Engineer: The target is an AraC effector-binding domain-containing protein from the Nitrospinae/Tectomicrobia group: MAVKLIVKVERREAVRGAGLRESAEVLIEASTEVSTEVSTEAAGRLWGRLISRCGSWPTGGWPAAGALAAGTLTAGAPFGLRQEDGGYAACRPIPPGAPVPEGLSEIEMPGGWYAGAIHKGAYDRIGDTLRRIEEEWLPYGGFRRVAGPVVERYLNDPREVPEAGLRTEVCLPVAPDPIE

The starting design is a 66-residue minibinder: MEKIKYDSLSDFLSLLFSEEEVKEILELYGLPDDKVTVYKKDGFYFYYYDNGEGILYIPSDYIEEV

Folding the sequences together gives this model.
């Protein structure tokens, strides 16, 4: 029995972020080398570099378990951008006007419509949830996929929960169909 | 199409999910537990708040018969 798929569609404002990018070429090489868990390890290494360069970054990080009840889970969550060319960006939101930390790039989560679903479990299975949005929902959702990165919002801290407890919002950029 | 109003989103979701699942859905998706209008089309349930936001799609084949 497949897990129930719930897709939320909403329009979002662009989010200013600070982060690091990796090219598709680097990510592919990492995935085929020593580690069979390369997507998780590669992402983890990039996130490690990001945290190291942020220093004492102001809080806006991982929501506490109690904050889940407040309904604000995704607003300040760290995010990943899976680029159309296979690249990846690891980012944290930063306030408008805040300086970008040394050694990081300013990276925008684009505004627009997104079709999002909560992925439960291992990061390396996020592609399964994305595929379900594309194959099960998109043909009937009244929206079409548009250009832009797939957005992943990491809703809890992998250092504080077991892998089965991980929650990630997977967001597909979409636009309303011009039906009539 | 047939539209059904619920006093809260959780009243609707409770037809499909356990109490714990409903709480998790509202929390993880950041959904206000406000009045919603729900209708079924093409094997999916659609809901919207009075302000027209928060469209949620749930395949109807996940629905337990009452």
């Amino acid at each position: 029995m497949a897990v129930k798929l719930i897709v939320k569609v909403e329009r979002r404002e662009a989010v200013r972020g600070a982060g690091l990018r990796e090219s598709a070429e680097v990510l592919i090489e990492a995935s085929t080398e020593v580690s069979t868990e390369v997507s998780t390890e590669a992402a983890g290494r990039l996130w490690g570099r990001l945290i190291s360069r942020c220093g004492s970054w102001p809080t806006g990080g991982w929501p506490a378990a109690g904050a889940l009840a407040a309904g604000t889970l995704t607003a300040g969550a760290p995010f990943g951008l899976r680029q159309e060319d296979g690249g990846y960006a690891a980012c944290r939101p930063i306030p408008p006007g805040a300086p970008v930390p040394e050694g990081l790039s300013e990276i925008e989560m684009p505004g627009g419509w997104y079709a999002g679903a909560i992925h439960k479990g291992a990061y390396d299975r996020i592609g399964d949830t994305l595929r379900r949005i594309e194959e099960e929902w998109l043909p009937y959702g009244g929206f079409r996929r548009v250009a832009g990165p797939v957005v992943e919002r990491y809703l809890n801290d992998p250092r504080e929960v077991p892998e089965a407890g991980l929650r990630t919002e997977v967001c597909l950029p979409v636009a309303p169909d011009p039906i009539e | 199409m047939e539209k059904i109003k619920y006093d809260s989103l959780s009243d609707f979701l409770s037809l499909l999910f356990s109490e714990e699942e409903v709480k998790e859905i509202l929390e993880l998706y950041g959904l206000p537990d406000d009045k919603v209008t729900v209708y079924k089309k093409d094997g999916f349930y659609f809901y919207y708040y009075d302000n027209g936001e928060g469209i949620l799609y749930i395949p109807s084949d996940y629905i337990e018969e009452v």

Where do they meet?

Analyst: Binder helix 2 lies against target I6, K8 and I118, with E24 forming salt bridges to target K120 and R167. From the binder's strands, F44 touches target Y140 and Y57 touches target V7. Residues are the binder's unless marked as the target's. Every structure and effect comes from a computer model's assessment of the interface, not from measurement.

Engineer: What happens with Y to I at position 29, F to M at 44, I to E at 55 and I to W at 58?

Analyst: The mutant underperforms the start in silico, with no reliable pose. Y29 had packed against target I6, K8, A117 and I118 and hydrogen-bonded to the target's backbone. Losing its ring and hydroxyl may matter, but nothing isolates that mutation.

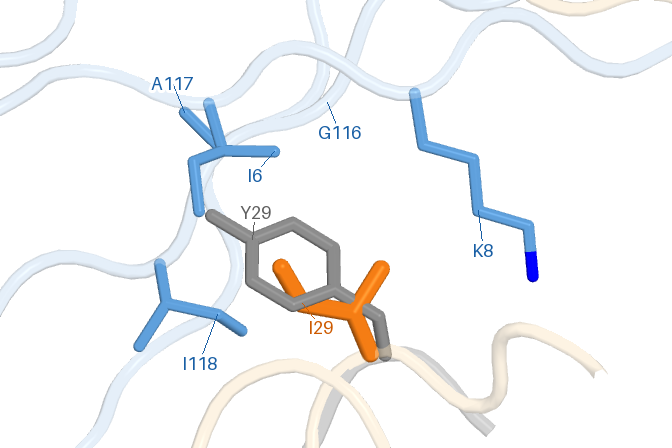
Y to I at position 29 near target I6, K8 and I118, with the old side chain gray, the new orange and target residues blue. Throughout, dashed lines are the polar contacts of just the one model drawn; the description keeps to bonds found in a majority of the models.

Engineer: And E to D at position 27, L to Y at 31, L to I at 56 and Y to Q at 57?

Analyst: Predicted affinity is lower. E27 had touched target L68 and A69, L31 target K8, and Y57 target V7. The new complex is too uncertain to show what survives.

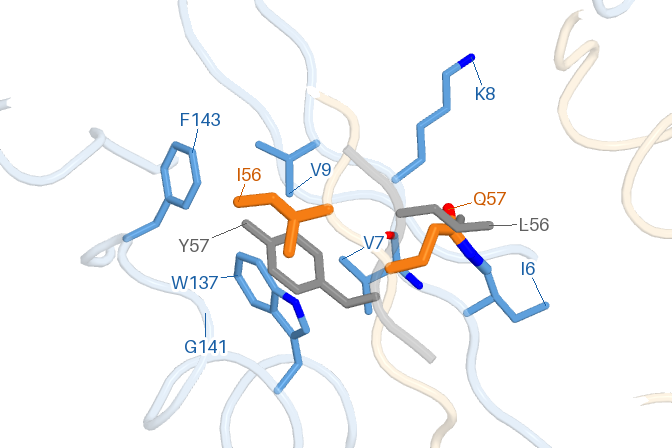
Y to Q at position 57 and L to I at 56, near target V7, K8 and W137.

Engineer: What about Y to V at position 29 with L to R at 31?

Analyst: This also underperforms in silico and has no dependable placement. Valine lacks tyrosine's reach, and arginine in the loop might repel target K8, which L31 touched.

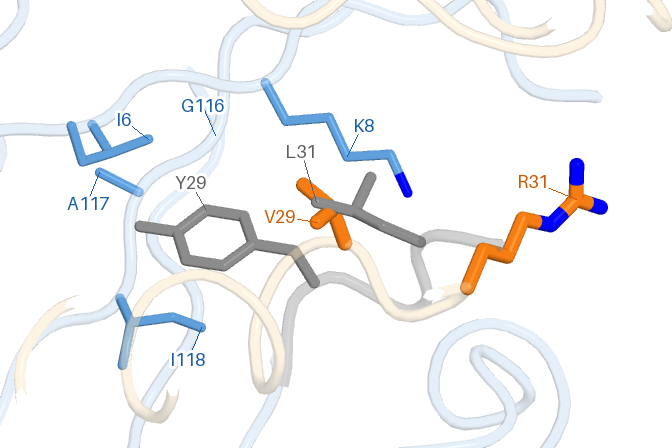
Y to V at position 29 and L to R at 31, near target I6, K8 and I118.

Engineer: Take E to N at position 24, I to F at 25, L to A at 31 and Y to F at 57.

Analyst: Predicted affinity falls, and the pose is unresolved. Neutral asparagine cannot replace E24's salt bridges, and phenylalanine might crowd target I6 where I25 fitted. The start remains the current lead.

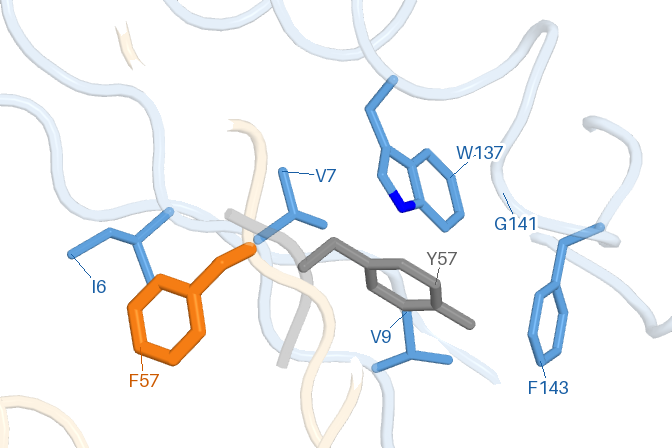
Y to F at position 57, laid onto the earlier design's pose, near target V7, V9 and W137.

Engineer: How about K to R at position 3, F to R at 46, G to I at 54 and Y to F at 57?

Analyst: That outperforms the start in silico and becomes the current lead. On strand 4, F57 makes a backbone hydrogen bond with target V7 and nestles against target V7, V9, W137 and G141, a largely nonpolar patch suited to a phenyl ring. R46, on strand 3, hydrogen-bonds to the backbone of target Y140. In the loops, I54 reaches target K8, while R3 has no lasting contact. No single mutation can take the credit.

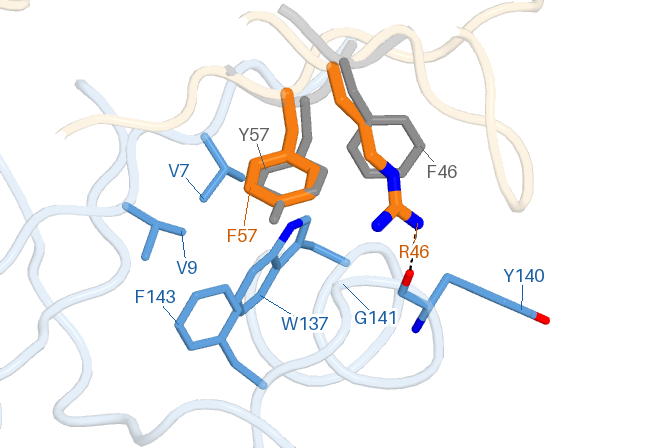
Y to F at position 57 and F to R at 46, near target V7, V9, W137 and Y140.

Engineer: What does L to I at position 16, in helix 1, do?

Analyst: Predicted affinity is higher, so it carries forward. Leucine had no stable contact and isoleucine only grazes target K4, which hardly explains the gain.

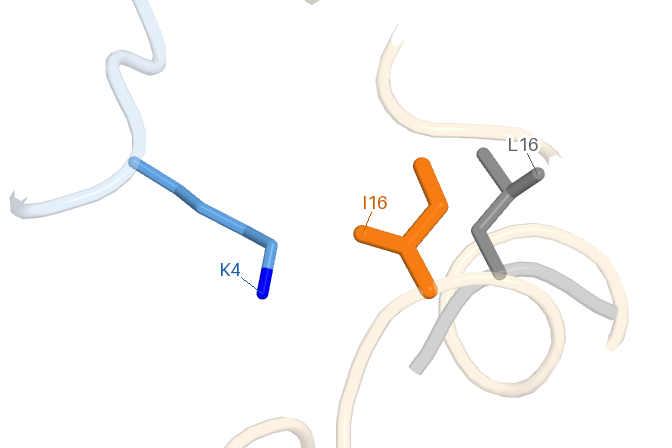
L to I at position 16, near target K4.

Engineer: And I to M at position 16, E to L at 24, Y to A at 29 and L to M at 56?

Analyst: It underperforms badly in silico and cannot be placed reliably. Both E24's charge and Y29's ring disappear, plausibly weakening helix 2's hold, though L56 had also rested against target I6 and K8.

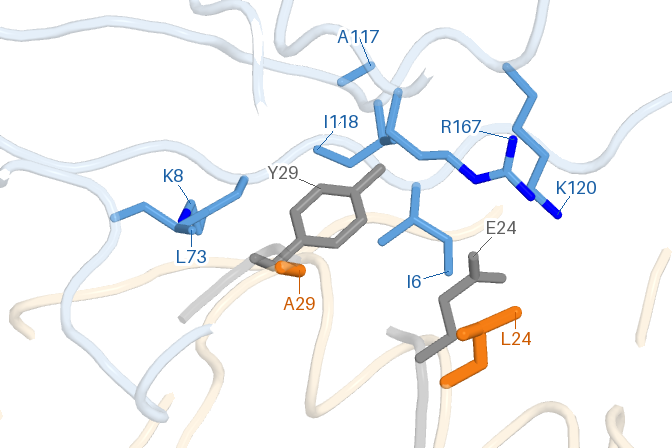
Y to A at position 29 and E to L at 24, near target I118, K120 and R167.

Engineer: Consider L to D at position 28 with I to L at 55.

Analyst: The pair outperforms the current lead in silico, and both stay. On helix 2, D28 keeps leucine's contact with target I118, gives up target L155, and turns packing against target R167 into a salt bridge, a plausible source of the gain. L55 retains the backbone bond to target V9 but loses target F143.

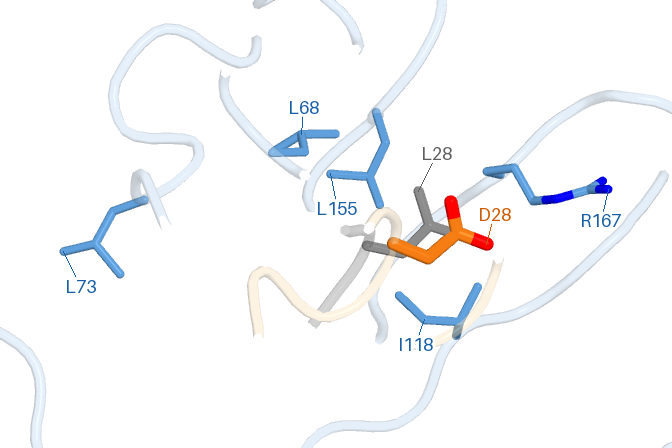
L to D at position 28, near target I118, L155 and R167.

Engineer: What about F to I at position 57 alone?

Analyst: Predicted affinity is far lower. The backbone bond and the contact with target W137 persist, but packing against target V7, V9 and G141 goes. The patch seems to need a broad ring, beyond mere hydrophobicity.

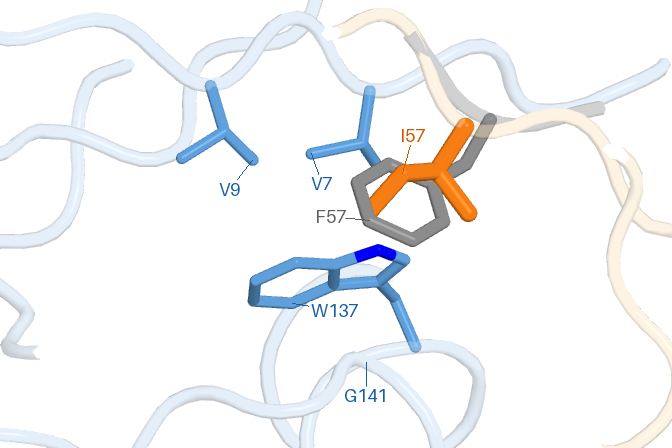
F to I at position 57, near target V7, V9, W137 and G141.

Engineer: And E to L at position 24 with E to W at 27?

Analyst: This underperforms by a wide margin in silico. The salt bridges to target K120 and R167 vanish, and both new side chains merely brush target R167. E27 had no stable contact in the current lead, so losing E24 is the likelier cause.

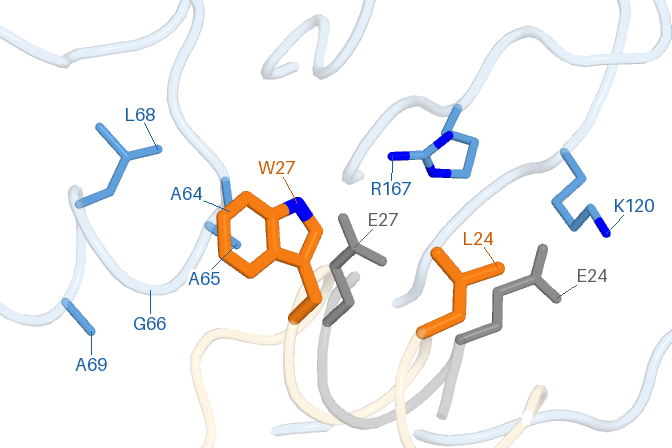
E to W at position 27 and E to L at 24, near target L68, K120 and R167.

Engineer: In the loops, how do F to S at position 17 and I to T at 54 fare?

Analyst: Predicted affinity drops sharply. T54 keeps target K8 and adds a hydrogen bond to target E10, but little serine loses F17's packing against target I6 and K4. That loss may outweigh the new bond.

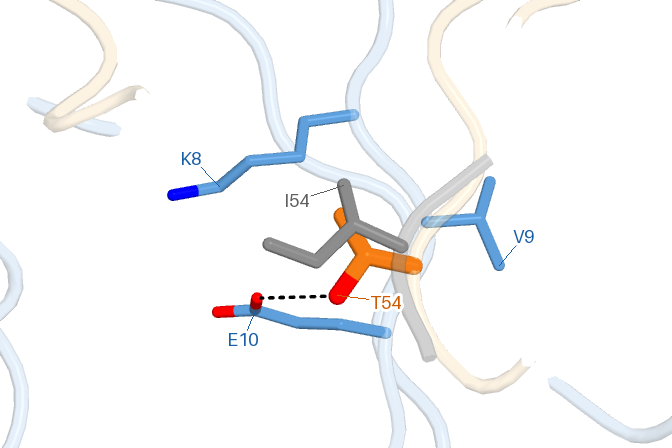
I to T at position 54, near target K8, V9 and E10.

Engineer: What of I to V at position 16 with L to Q at 26?

Analyst: The mutant greatly underperforms in silico. I16 packs against target K4 in the current lead, whereas shorter valine scarcely reaches it. Neither residue at 26 holds the target, so glutamine might instead disturb the binder's fold.

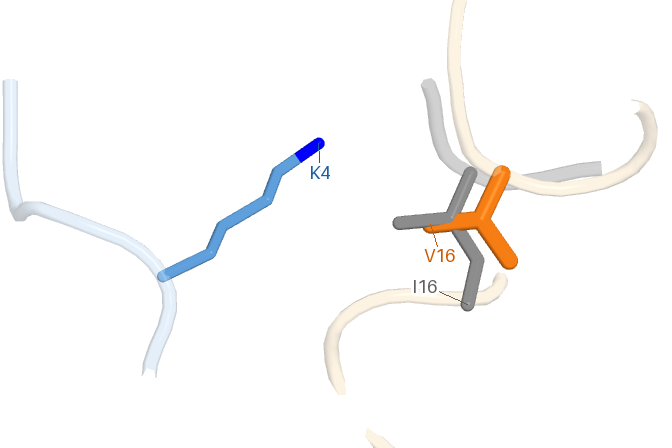
I to V at position 16, near target K4.

Engineer: And R to Y at position 46 with L to I at 55?

Analyst: Predicted affinity is lower. I55 regains target F143, but Y46 loses the bond to target Y140's backbone, which arginine's long, flexible hydrogen-bond donor may reach more easily.

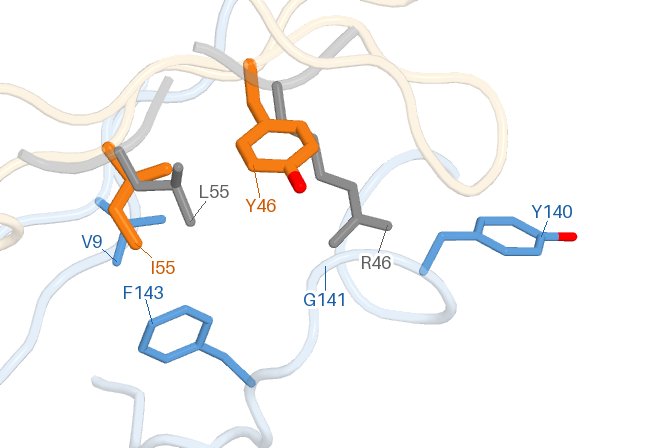
L to I at position 55 and R to Y at 46, near target V9, Y140 and F143.

Engineer: What does D to N at position 42 do?

Analyst: It underperforms in silico. Loop residue D42 leans on target Y140, while asparagine makes only glancing contact. Their sizes are similar, suggesting that charge matters, though the contacts don't show how.

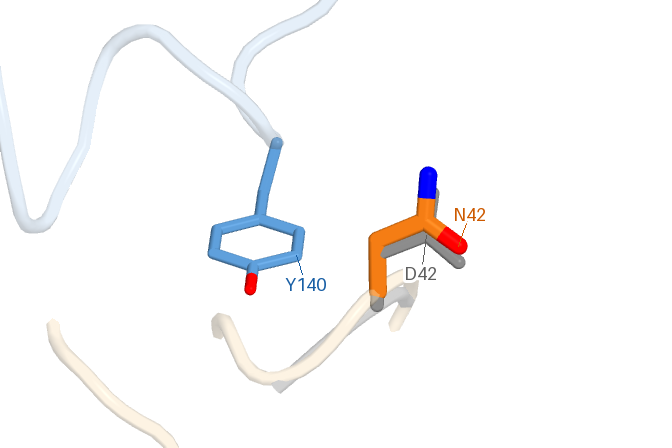
D to N at position 42, near target Y140.

Engineer: How about I to G at position 54 with F to D at 57?

Analyst: Predicted affinity is much lower. Glycine gives up target K8. D57 keeps the backbone bond and hydrogen-bonds to target W137, but loses packing against target V7, V9 and G141. A charge probably suits that nonpolar patch poorly.

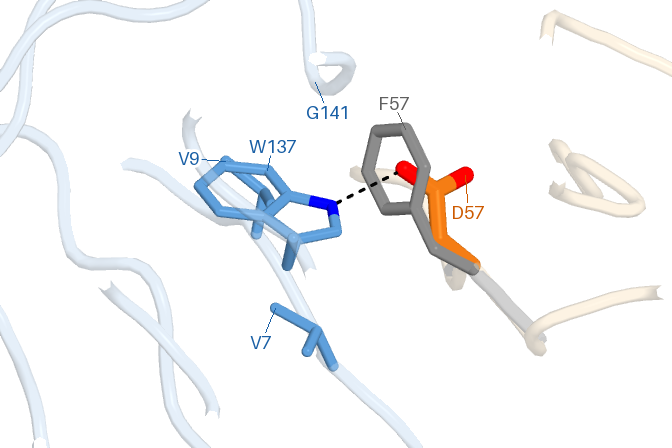
F to D at position 57, near target V7, V9 and W137.

Engineer: And K to Y at position 5, on strand 1, with Y to I at 47, on strand 3?

Analyst: This outperforms the current lead in silico and replaces it. Y47 only skimmed target I6, and neither new residue touches the target consistently, so the contacts leave the gain unexplained.

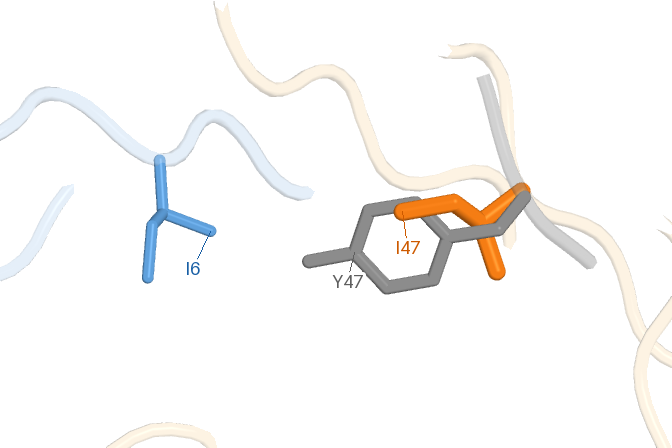
Y to I at position 47, near target I6.

Engineer: What about F to Y at position 44 with Y to N at 62?

Analyst: Predicted affinity is essentially unchanged, and neither is kept. Y44 still packs against target W137 and Y140 and adds a hydrogen bond to target E136's backbone, while loop residue N62 loses target K4 and L5. The effects may cancel, or both may be small.

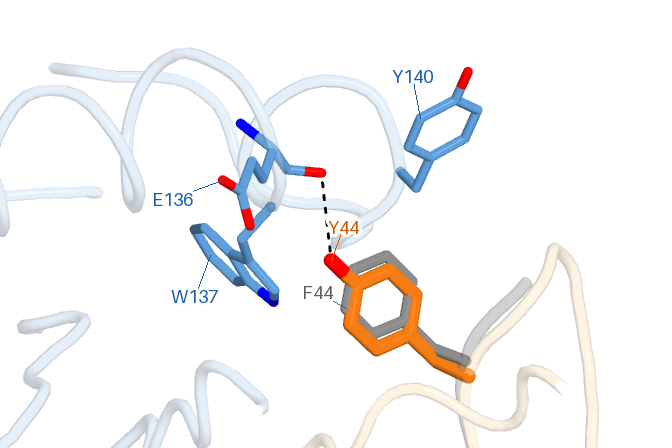
F to Y at position 44, near target E136, W137 and Y140.

Engineer: Which design comes out best?

Analyst: The one carrying R3, Y5, I16, D28, R46, I47, I54, L55 and F57, which far outperforms the start in silico and has a confidently predicted interface: MERIYYDSLSDFLSLIFSEEEVKEILEDYGLPDDKVTVYKKDGFYRIYYDNGEILLFIPSDYIEEV

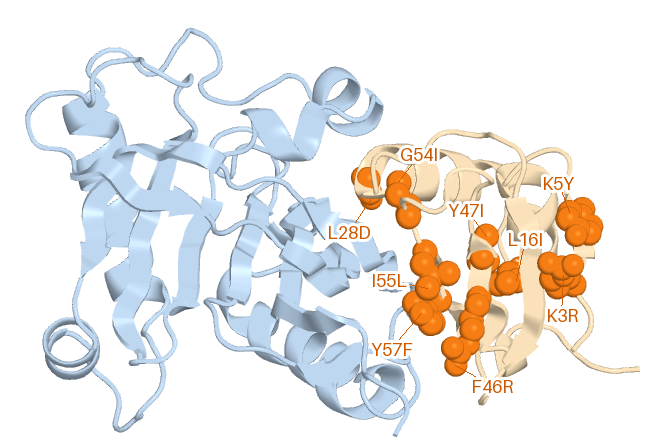
The whole final complex, with the target pale blue, the binder pale orange and side chains that differ from the start as orange spheres.

Engineer: So what does this target want?

Analyst: The predictions favor a strand whose backbone pairs with target V7 and V9, with phenylalanine at 57 covering the patch by target W137. On helix 2, they favor acidic E24 and D28 facing the basic patch of target K120 and R167, and Y29 against target I6 and I118. Around these, they favor hydrophobic I16 and F17 near target K4, and D42, an aromatic at 44 and R46 around target Y140.

They disfavor replacing the ring at 57 or neutralizing D42. On the weaker evidence of combined mutations, they also disfavor shrinking Y29 or F17, removing E24's charge, and trading nonpolar packing for an isolated hydrogen bond.